User: The target is the ligand-binding domain of an AsnC/Lrp transcription regulator from Methanothrix.

Target: MLLPVGEKYMVIGLTMIKVRPGYERSAYSDLQKRPEVRDVYRLFGEYNFFLVMQAEGKGKFNQILKEIKDEELVIKTGPVMLTKDNDFANVAAAKTEHAVAIG

Starting nanobody, numbered sequentially: QVQLQESGGGLVQAGGSLRLSCAASGRTDSVLLMGWFRQAPGKEREFVAAVGMIKGKTYYADSVKGRFTISRDNAKNTVFLQMNSLKPEDTAVYYCAGLTGFFPSFRPEAFDYWGKGTQVTVSS

The two are predicted to dock like this:
């Protein structure tokens, strides 16, 4: 068995998205089905959803974020907050407190 | 209701070209992505290409990149698949498919509407 060269690590990323009006319900359902989307929270205001996403490595995470940005229904994405390689537990705790604060 | 109708299939020699068309009718404004799948006898239906109906982004299976080109007309009712440098392994029934939601996966079960298919046969 040959192990990958380079680092394998989980990245937790937080962002917000705005979808086309009228598609919020279907977008919510579909986003929850994505394996890379750990949690989806509804928002009211400029953005519709707060996303907690995870991926193996920053490269894979950026690819997934690009795929989300390219979806026909996604109008825009908000700022991205990422963890460092070994600190995803702190991001999970912060995401819980952050989601309550912006809800 | 959306109805999809393929045309343009046929028999062609290896190295040749064909152009498939898929005309959509009915509630076509609900279709966010249109594309093509193909199925050879005894094989699973596999993704070929797709195009977004709003933003126009194109997607291709690795096996057809550089040889096939998907496009759409300005009225957004018809998509085309230009197939160049055809190989015997491209022989299949080609199905037009339409999707109304998010598409993280190009699996057949993610697509909501299907045409009846058009046969493409590539002779060696």
């Amino acid at each position: 068995m040959l192990l990958p060269v380079g680092e394998k690590y989980m990245v937790i990323g937080l962002t917000m998205i705005k979808v086309r009006p009228g598609y919020e319900r279907s977008a919510y359902s579909d986003l929850q089905k994505r394996p890379e989307v750990r949690d989806v929270y509804r928002l009211f205001g400029e953005y519709n959803f707060f996303l907690v996403m995870q991926a193996e490595g920053k490269g894979k995470f950026n690819q997934i974020l690009k795929e989300i940005k390219d979806e026909e229904l996604v109008i825009k994405t908000g700022p991205v907050m990422l963890t460092k390689d070994n600190d995803f537990a702190n991001v999970a705790a912060a995401k819980t407190e952050h989601a309550v604060a912006i809800g | 209701q959306v109805q999809l109708q393929e045309s343009g299939g046929g028999l062609v020699q290896a190295g040749g070209s064909l152009r498939l068309s898929c005309a959509a009718s009915g509630r076509t404004d609900s279709v966010l992505l249109m594309g093509w799948f193909r199925q050879a006898p005894g094989k699973e239906r596999e993704f070929v290409a797709a195009v977004g109906m709003i933003k126009g982004k194109t997607y291709y299976a690795d096996s057809v990149k550089g040889r096939f080109t998907i496009s759409r007309d300005n009225a957004k009712n018809t998509v085309f698949l230009q197939m160049n440098s055809l190989k015997p392994e491209d022989t299949a029934v080609y199905y037009c498919a339409g999707l109304t939601g998010f598409f993280p996966s190009f699996r057949p079960e993610a697509f909501d509407y299907w045409g009846k298919g058009t046969q493409v046969t590539v002779s060696s």

Model: All structures and binding effects discussed here are computed predictions, not measurements.

User: Should I expect P104R to boost binding?

Model: Yes, a large boost is likely. Pro104, in the binder's CDR3, only grazes target Arg34 and Glu71. Arginine forms a salt bridge and a backbone hydrogen bond with Glu71, and bonds to target Glu67's backbone. Its positive charge probably suits this acidic patch. Neighbouring binder Phe103 loses its bond to Glu71 but now packs against target Leu31 and Arg34. This mutant becomes the running best.

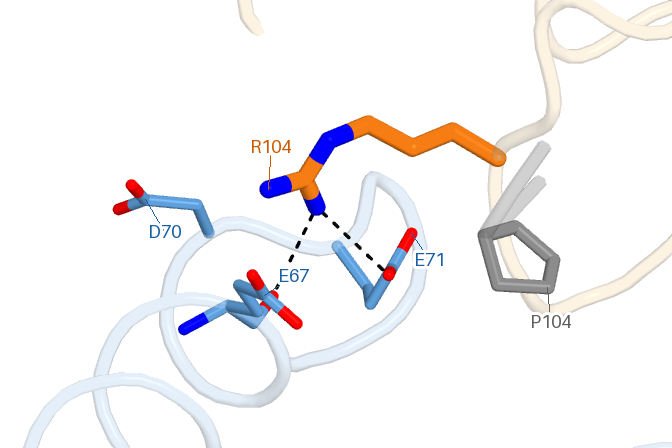
P104R near target Glu67, Asp70 and Glu71, with the old side chain gray, the new one orange and target residues blue. Throughout, dashed lines are the polar contacts of just the one model drawn; the description keeps to bonds found in a majority of the models.

User: Tell me whether M53Y/K57N affects how the binder binds the target.

Model: It seems to: predicted binding weakens, so both mutations are dropped. In CDR2, position 53 keeps its backbone hydrogen bond to target Glu72, while Asn57 trades lysine's salt bridge with target Asp70 for a bond to that residue's backbone. Losing the charge may matter, but neither mutation is tested alone.

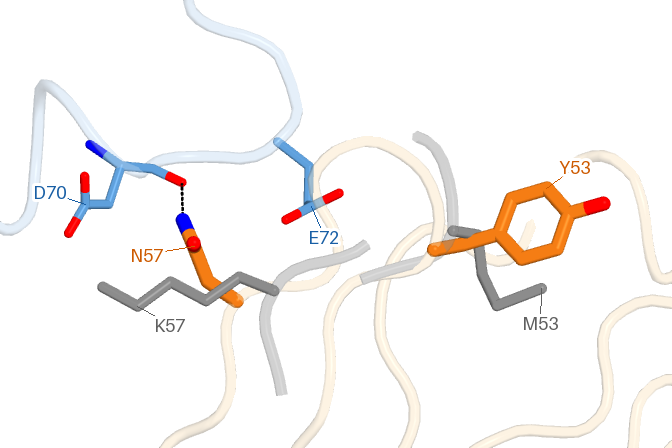
M53Y/K57N beside target Asp70 and Glu72.

User: What does D29W/F111Y do to the strength of the complex?

Model: It is predicted to strengthen it, and both mutations join the running best. In CDR1, Asp29 hardly reaches target Tyr23, whereas Trp29 makes a backbone hydrogen bond to it. Binder position 111 has no lasting target contact before or after. The new bond may help, though the credit cannot be divided.

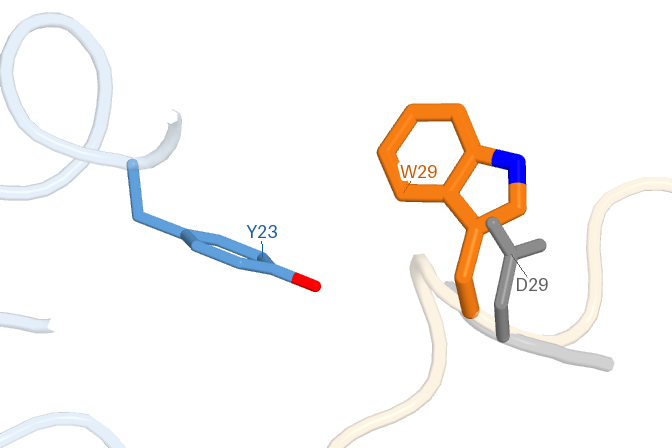
D29W beside target Tyr23.

User: In brief, what is the expected effect of F103D on binding?

Model: It is expected to diminish binding sharply. Binder Phe103 rests against target Leu31, Arg34 and Glu71; aspartate holds none of them, and binder Arg104 loses its hydrogen bonds to target Glu67 and Glu71. A small acid probably cannot replace the ring's surface and may repel Glu71.

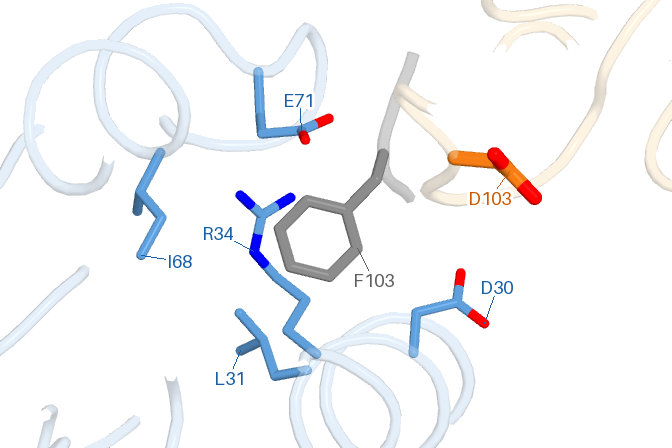
F103D with target Asp30, Leu31, Arg34, Ile68 and Glu71.

User: True or false: compared with the running best, G52Y changes binding very little.

Model: False; predicted binding deteriorates greatly. Gly52 in CDR2 just brushes target Glu72. Tyrosine packs against target Glu71 and Glu72 and hydrogen-bonds to Glu71, so the contacts don't explain the decline. The loop may need glycine's small size or backbone flexibility.

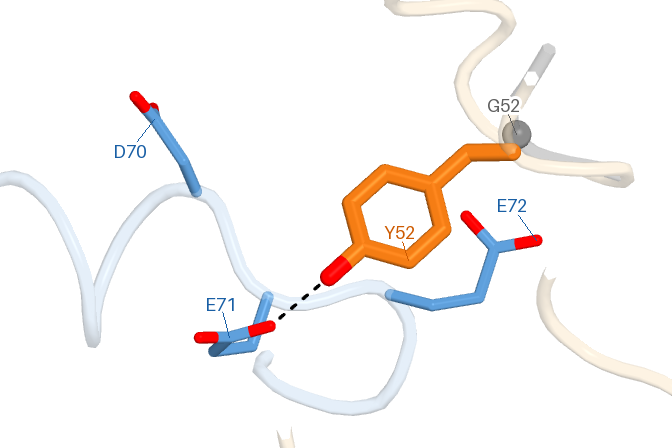
G52Y near target Asp70, Glu71 and Glu72.

User: How would L32R change the binder's engagement with the target?

Model: It weakens engagement in the model. Leu32 in CDR1 lies against target Glu72 and Leu73. Arginine keeps both contacts and adds target Tyr23, but forms no salt bridge. An unpaired charge beside Leu73 may be the cost.

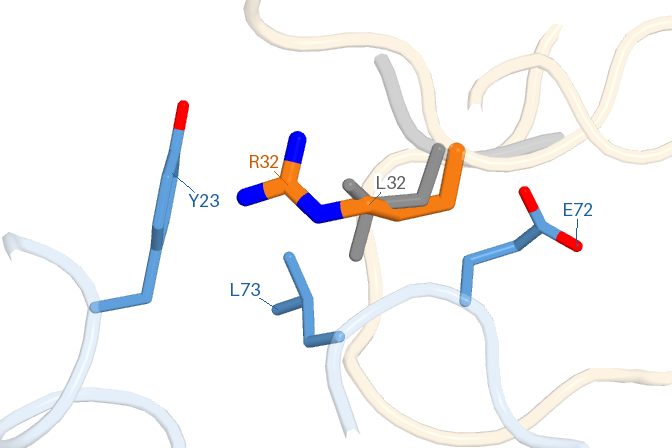
L32R with target Tyr23, Glu72 and Leu73.

User: Should I expect F102Y to boost binding?

Model: No, expect a steep decline. Phe102 in CDR3 nestles among target Val19, Ala27, Asp30, Leu31, Glu71, Leu73 and Val74, with a backbone hydrogen bond to Asp30. Tyrosine retains only Leu73, shifting toward target Tyr23 and Ser26 and bonding to the serine. The largely nonpolar pocket apparently cannot accommodate the hydroxyl.

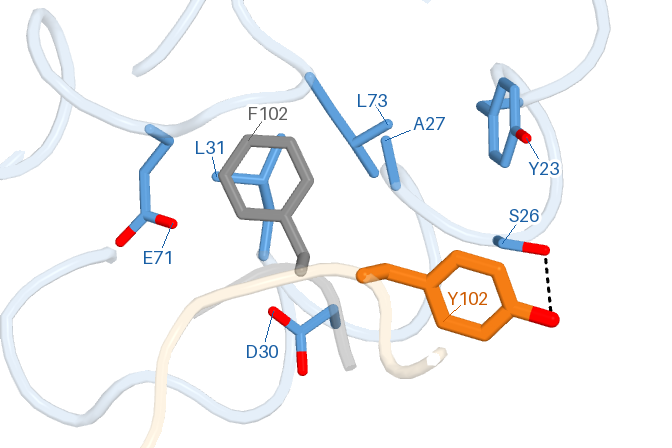
F102Y among target Tyr23, Ser26, Ala27, Asp30, Leu31, Glu71 and Leu73.

User: Tell me whether I54Y affects binding.

Model: It seems to: modelled binding weakens. Ile54 in CDR2 packs against target Arg20 and Glu72. Tyrosine keeps Arg20 and the backbone bond to Glu72, but leans onto target Leu73 and hydrogen-bonds to target Tyr23. Meanwhile, binder Phe102 loses contact with target Leu31 and Glu71, suggesting that the larger ring unsettles that pocket's fit.

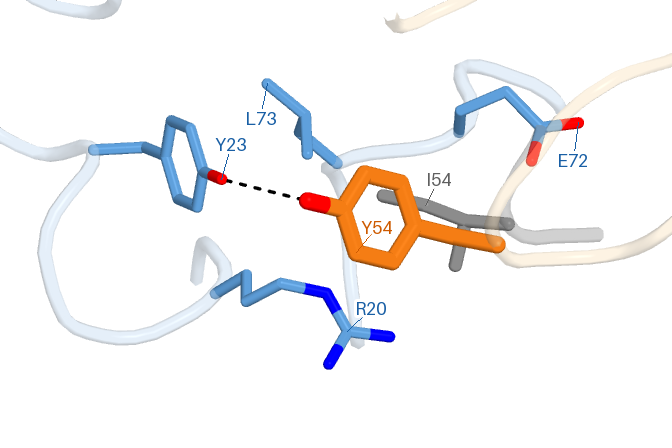
I54Y with target Arg20, Tyr23, Glu72 and Leu73.

User: What does W29M do to the strength of the complex?

Model: Nothing notable is predicted, so the binder keeps Trp29. Methionine preserves the backbone hydrogen bond to target Tyr23, which evidently needs no aromatic ring.

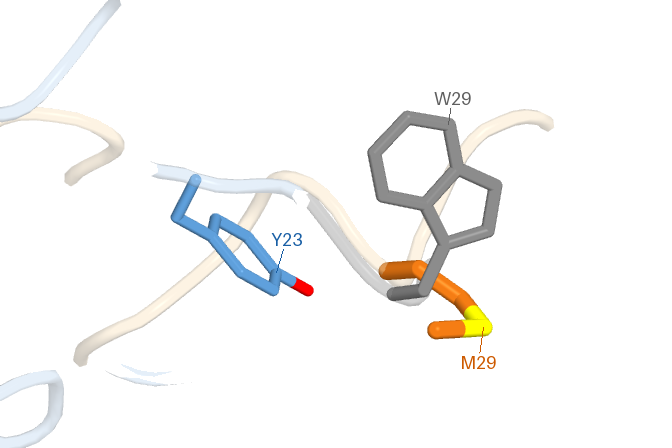
W29M beside target Tyr23.

User: For my report, what is the expected effect of F102T?

Model: It is expected to diminish binding severely. Threonine hydrogen-bonds to target Asp30 but loses all of phenylalanine's packing, and binder Trp29's bond to target Tyr23 disappears. This short, polar side chain probably leaves the pocket unfilled.

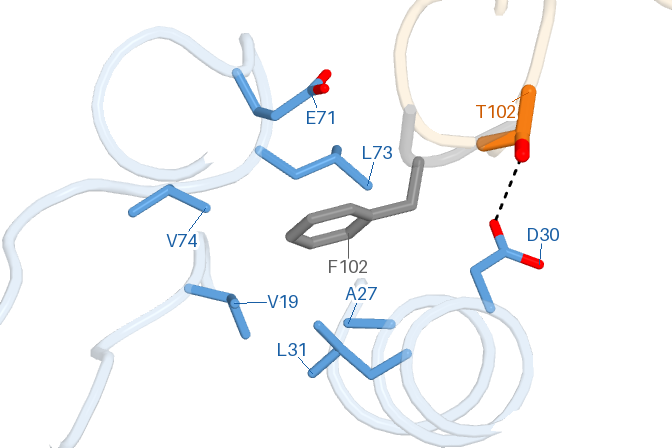
F102T among target Val19, Ala27, Asp30, Leu31, Glu71, Leu73 and Val74.

User: True or false: G52Y/F103I changes binding very little.

Model: False; computed binding deteriorates badly. The mutant cannot be placed reliably on the target, so its contacts are unknown. It replaces the binder ring that lies on target Leu31, Arg34 and Glu71, but G52Y is already very damaging alone, leaving isoleucine's share unclear.

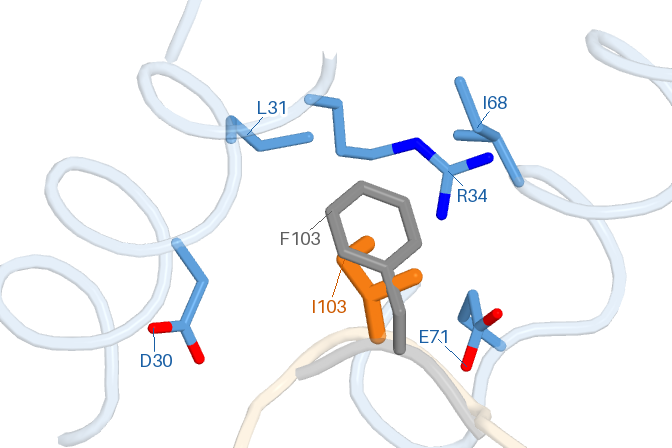
F103I with target Asp30, Leu31, Arg34, Ile68 and Glu71.

User: How would G52Y/F102Y change engagement?

Model: It greatly weakens predicted engagement, and the binder's position on the target is uncertain. Each mutation is harmful separately, one adding bulk near target Glu72 and the other a hydroxyl at the nonpolar pocket. Neither appears to offset the other.

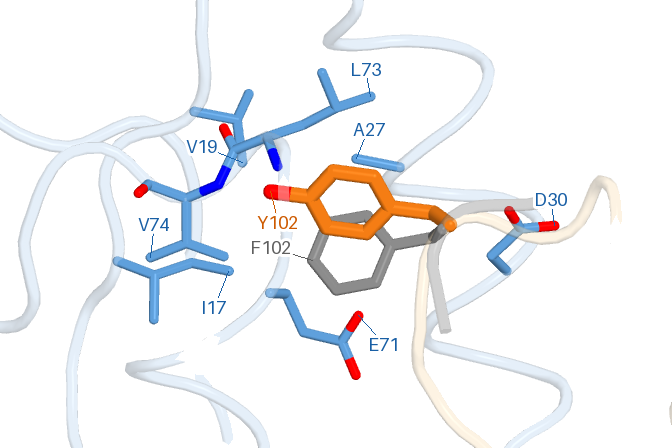
F102Y with target Ile17, Val19, Ala27, Asp30, Glu71, Leu73 and Val74.

User: Should I expect W29F/F103S to boost binding?

Model: No, expect a large decline. Binder Phe29 lacks tryptophan's bond to target Tyr23. Binder Ser103 hydrogen-bonds to target Arg34 but gives up the packing on Leu31, Arg34 and Glu71. That lost packing is a plausible cause, though this pair alone cannot establish it.

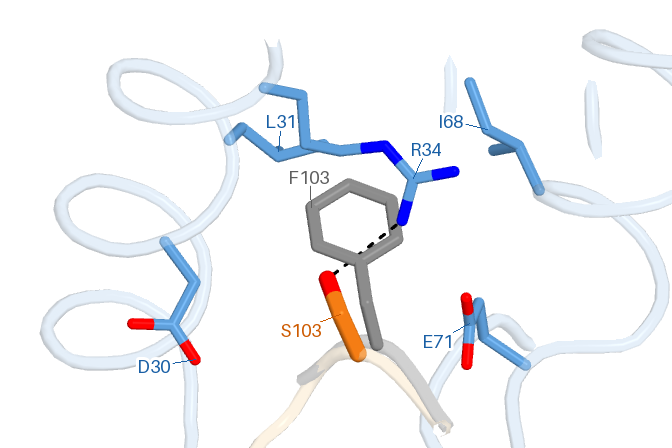
F103S with target Asp30, Leu31, Arg34, Ile68 and Glu71.

User: Tell me whether W29F alone affects binding.

Model: It doesn't appear to in the prediction, and Trp29 stays. Phenylalanine now keeps the backbone bond to target Tyr23, which points to F103S as the main problem in the double mutant.

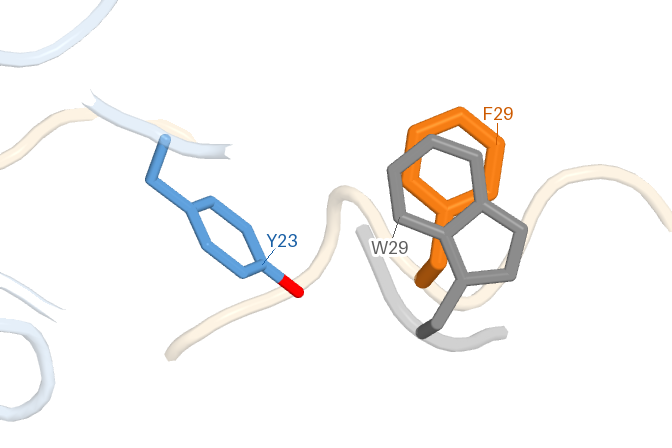
W29F beside target Tyr23.

User: What does K55S do to the strength of the complex?

Model: Nothing notable, by the model, so Lys55 remains. This CDR2 lysine hydrogen-bonds to the backbones of target Lys69, Glu71 and Val74. Serine loses those bonds but keeps the backbone bond to target Glu72 and adds another to it. Binder Lys57 loses its salt bridge, while binder Phe103 gains contact with target Ile68. The gains may balance the losses.

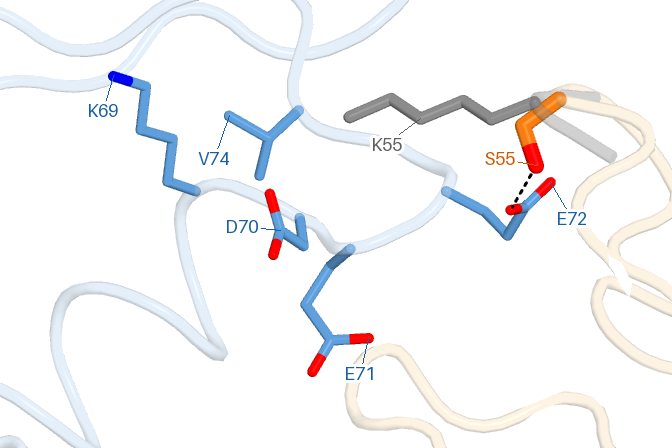
K55S with target Lys69, Asp70, Glu71, Glu72 and Val74.

User: Briefly, what is the expected effect of G52A?

Model: It is expected to diminish binding. Alanine presses on target Glu72, which glycine scarcely meets, and binder Lys57 loses its salt bridge to target Asp70. Even a methyl group seems unwelcome, though less so than tyrosine, consistent with tight space or a loop shape that needs glycine.

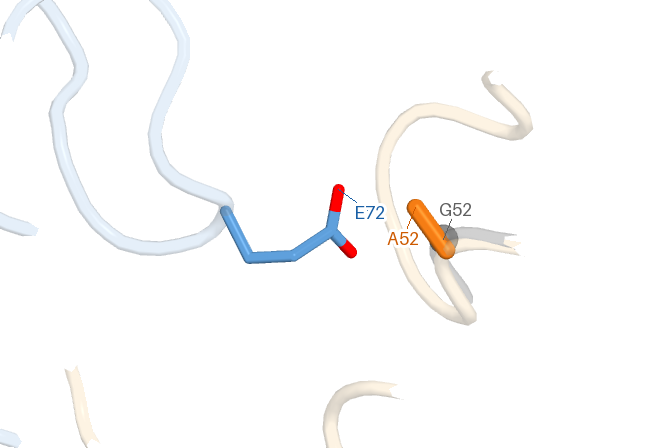
G52A beside target Glu72.

User: True or false: F103Y changes binding very little.

Model: False; predicted binding improves, and this mutant becomes the running best. Tyrosine preserves the ring's packing against target Leu31, Arg34 and Glu71 and adds a hydrogen bond to Leu31's backbone. Here, unlike at binder position 102, the hydroxyl seems to find a partner without displacing the ring.

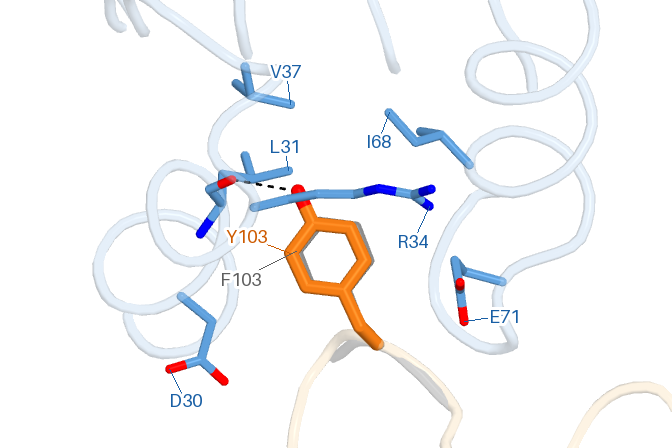
F103Y with target Asp30, Leu31, Arg34, Val37, Ile68 and Glu71.

User: How would Y103L change engagement?

Model: It sharply weakens modelled engagement. Leucine touches target Asp30, Arg34 and Glu71 but loses both the packing and the hydrogen bond with Leu31. Binder Trp29, Leu32 and Arg104 also lose contacts. Being hydrophobic is apparently not enough; the site seems to need an aromatic ring's reach and flat face.

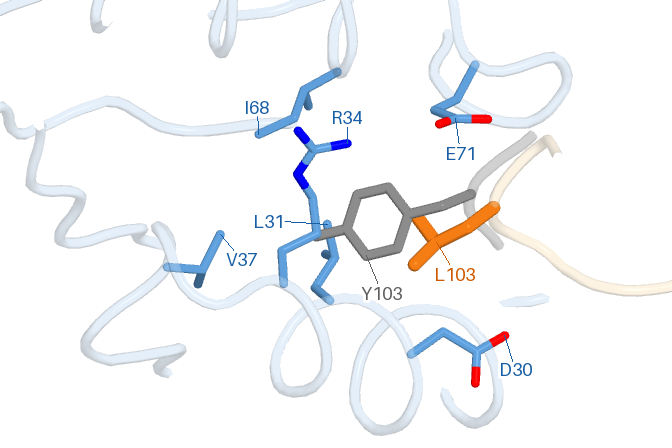
Y103L with target Asp30, Leu31, Arg34, Val37, Ile68 and Glu71.

User: Which design is best overall, and what does this target want?

Model: The best carries D29W/F103Y/P104R/F111Y and is predicted to bind far better than the starting nanobody.

Its sequence: QVQLQESGGGLVQAGGSLRLSCAASGRTWSVLLMGWFRQAPGKEREFVAAVGMIKGKTYYADSVKGRFTISRDNAKNTVFLQMNSLKPEDTAVYYCAGLTGFYRSFRPEAYDYWGKGTQVTVSS

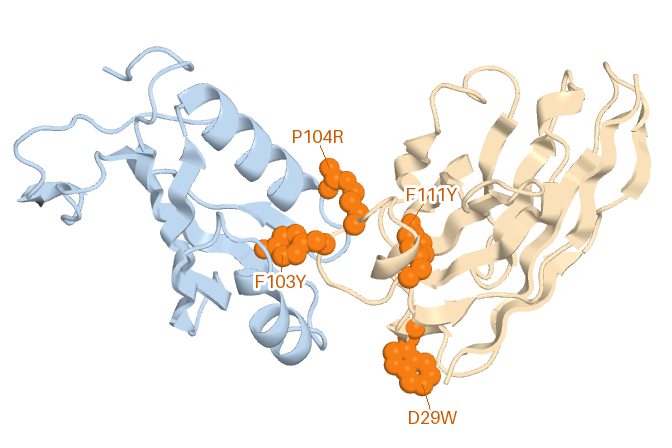
The final complex, with the target pale blue, the binder pale orange and side chains that differ from the start as orange spheres.

The predictions favor an interface centred on the binder's CDR3: phenylalanine at 102 in the pocket lined by target Ala27, Leu31, Leu73 and Val74; an aromatic at 103, preferably tyrosine, against target Leu31 and Arg34; and arginine at 104 paired with target Glu71.

In support, they favor backbone bonds from CDR2 to target Glu72, glycine at binder position 52, and aliphatic residues at 32 and 54. Position 29 accepts tryptophan, methionine or phenylalanine, and 55 accepts lysine or serine.

They disfavor polar groups at binder position 102, nonaromatic residues at 103, added bulk at 52 or 54, and arginine at 32. Extra hydrogen bonds do not appear to repay lost packing at 102 or 103.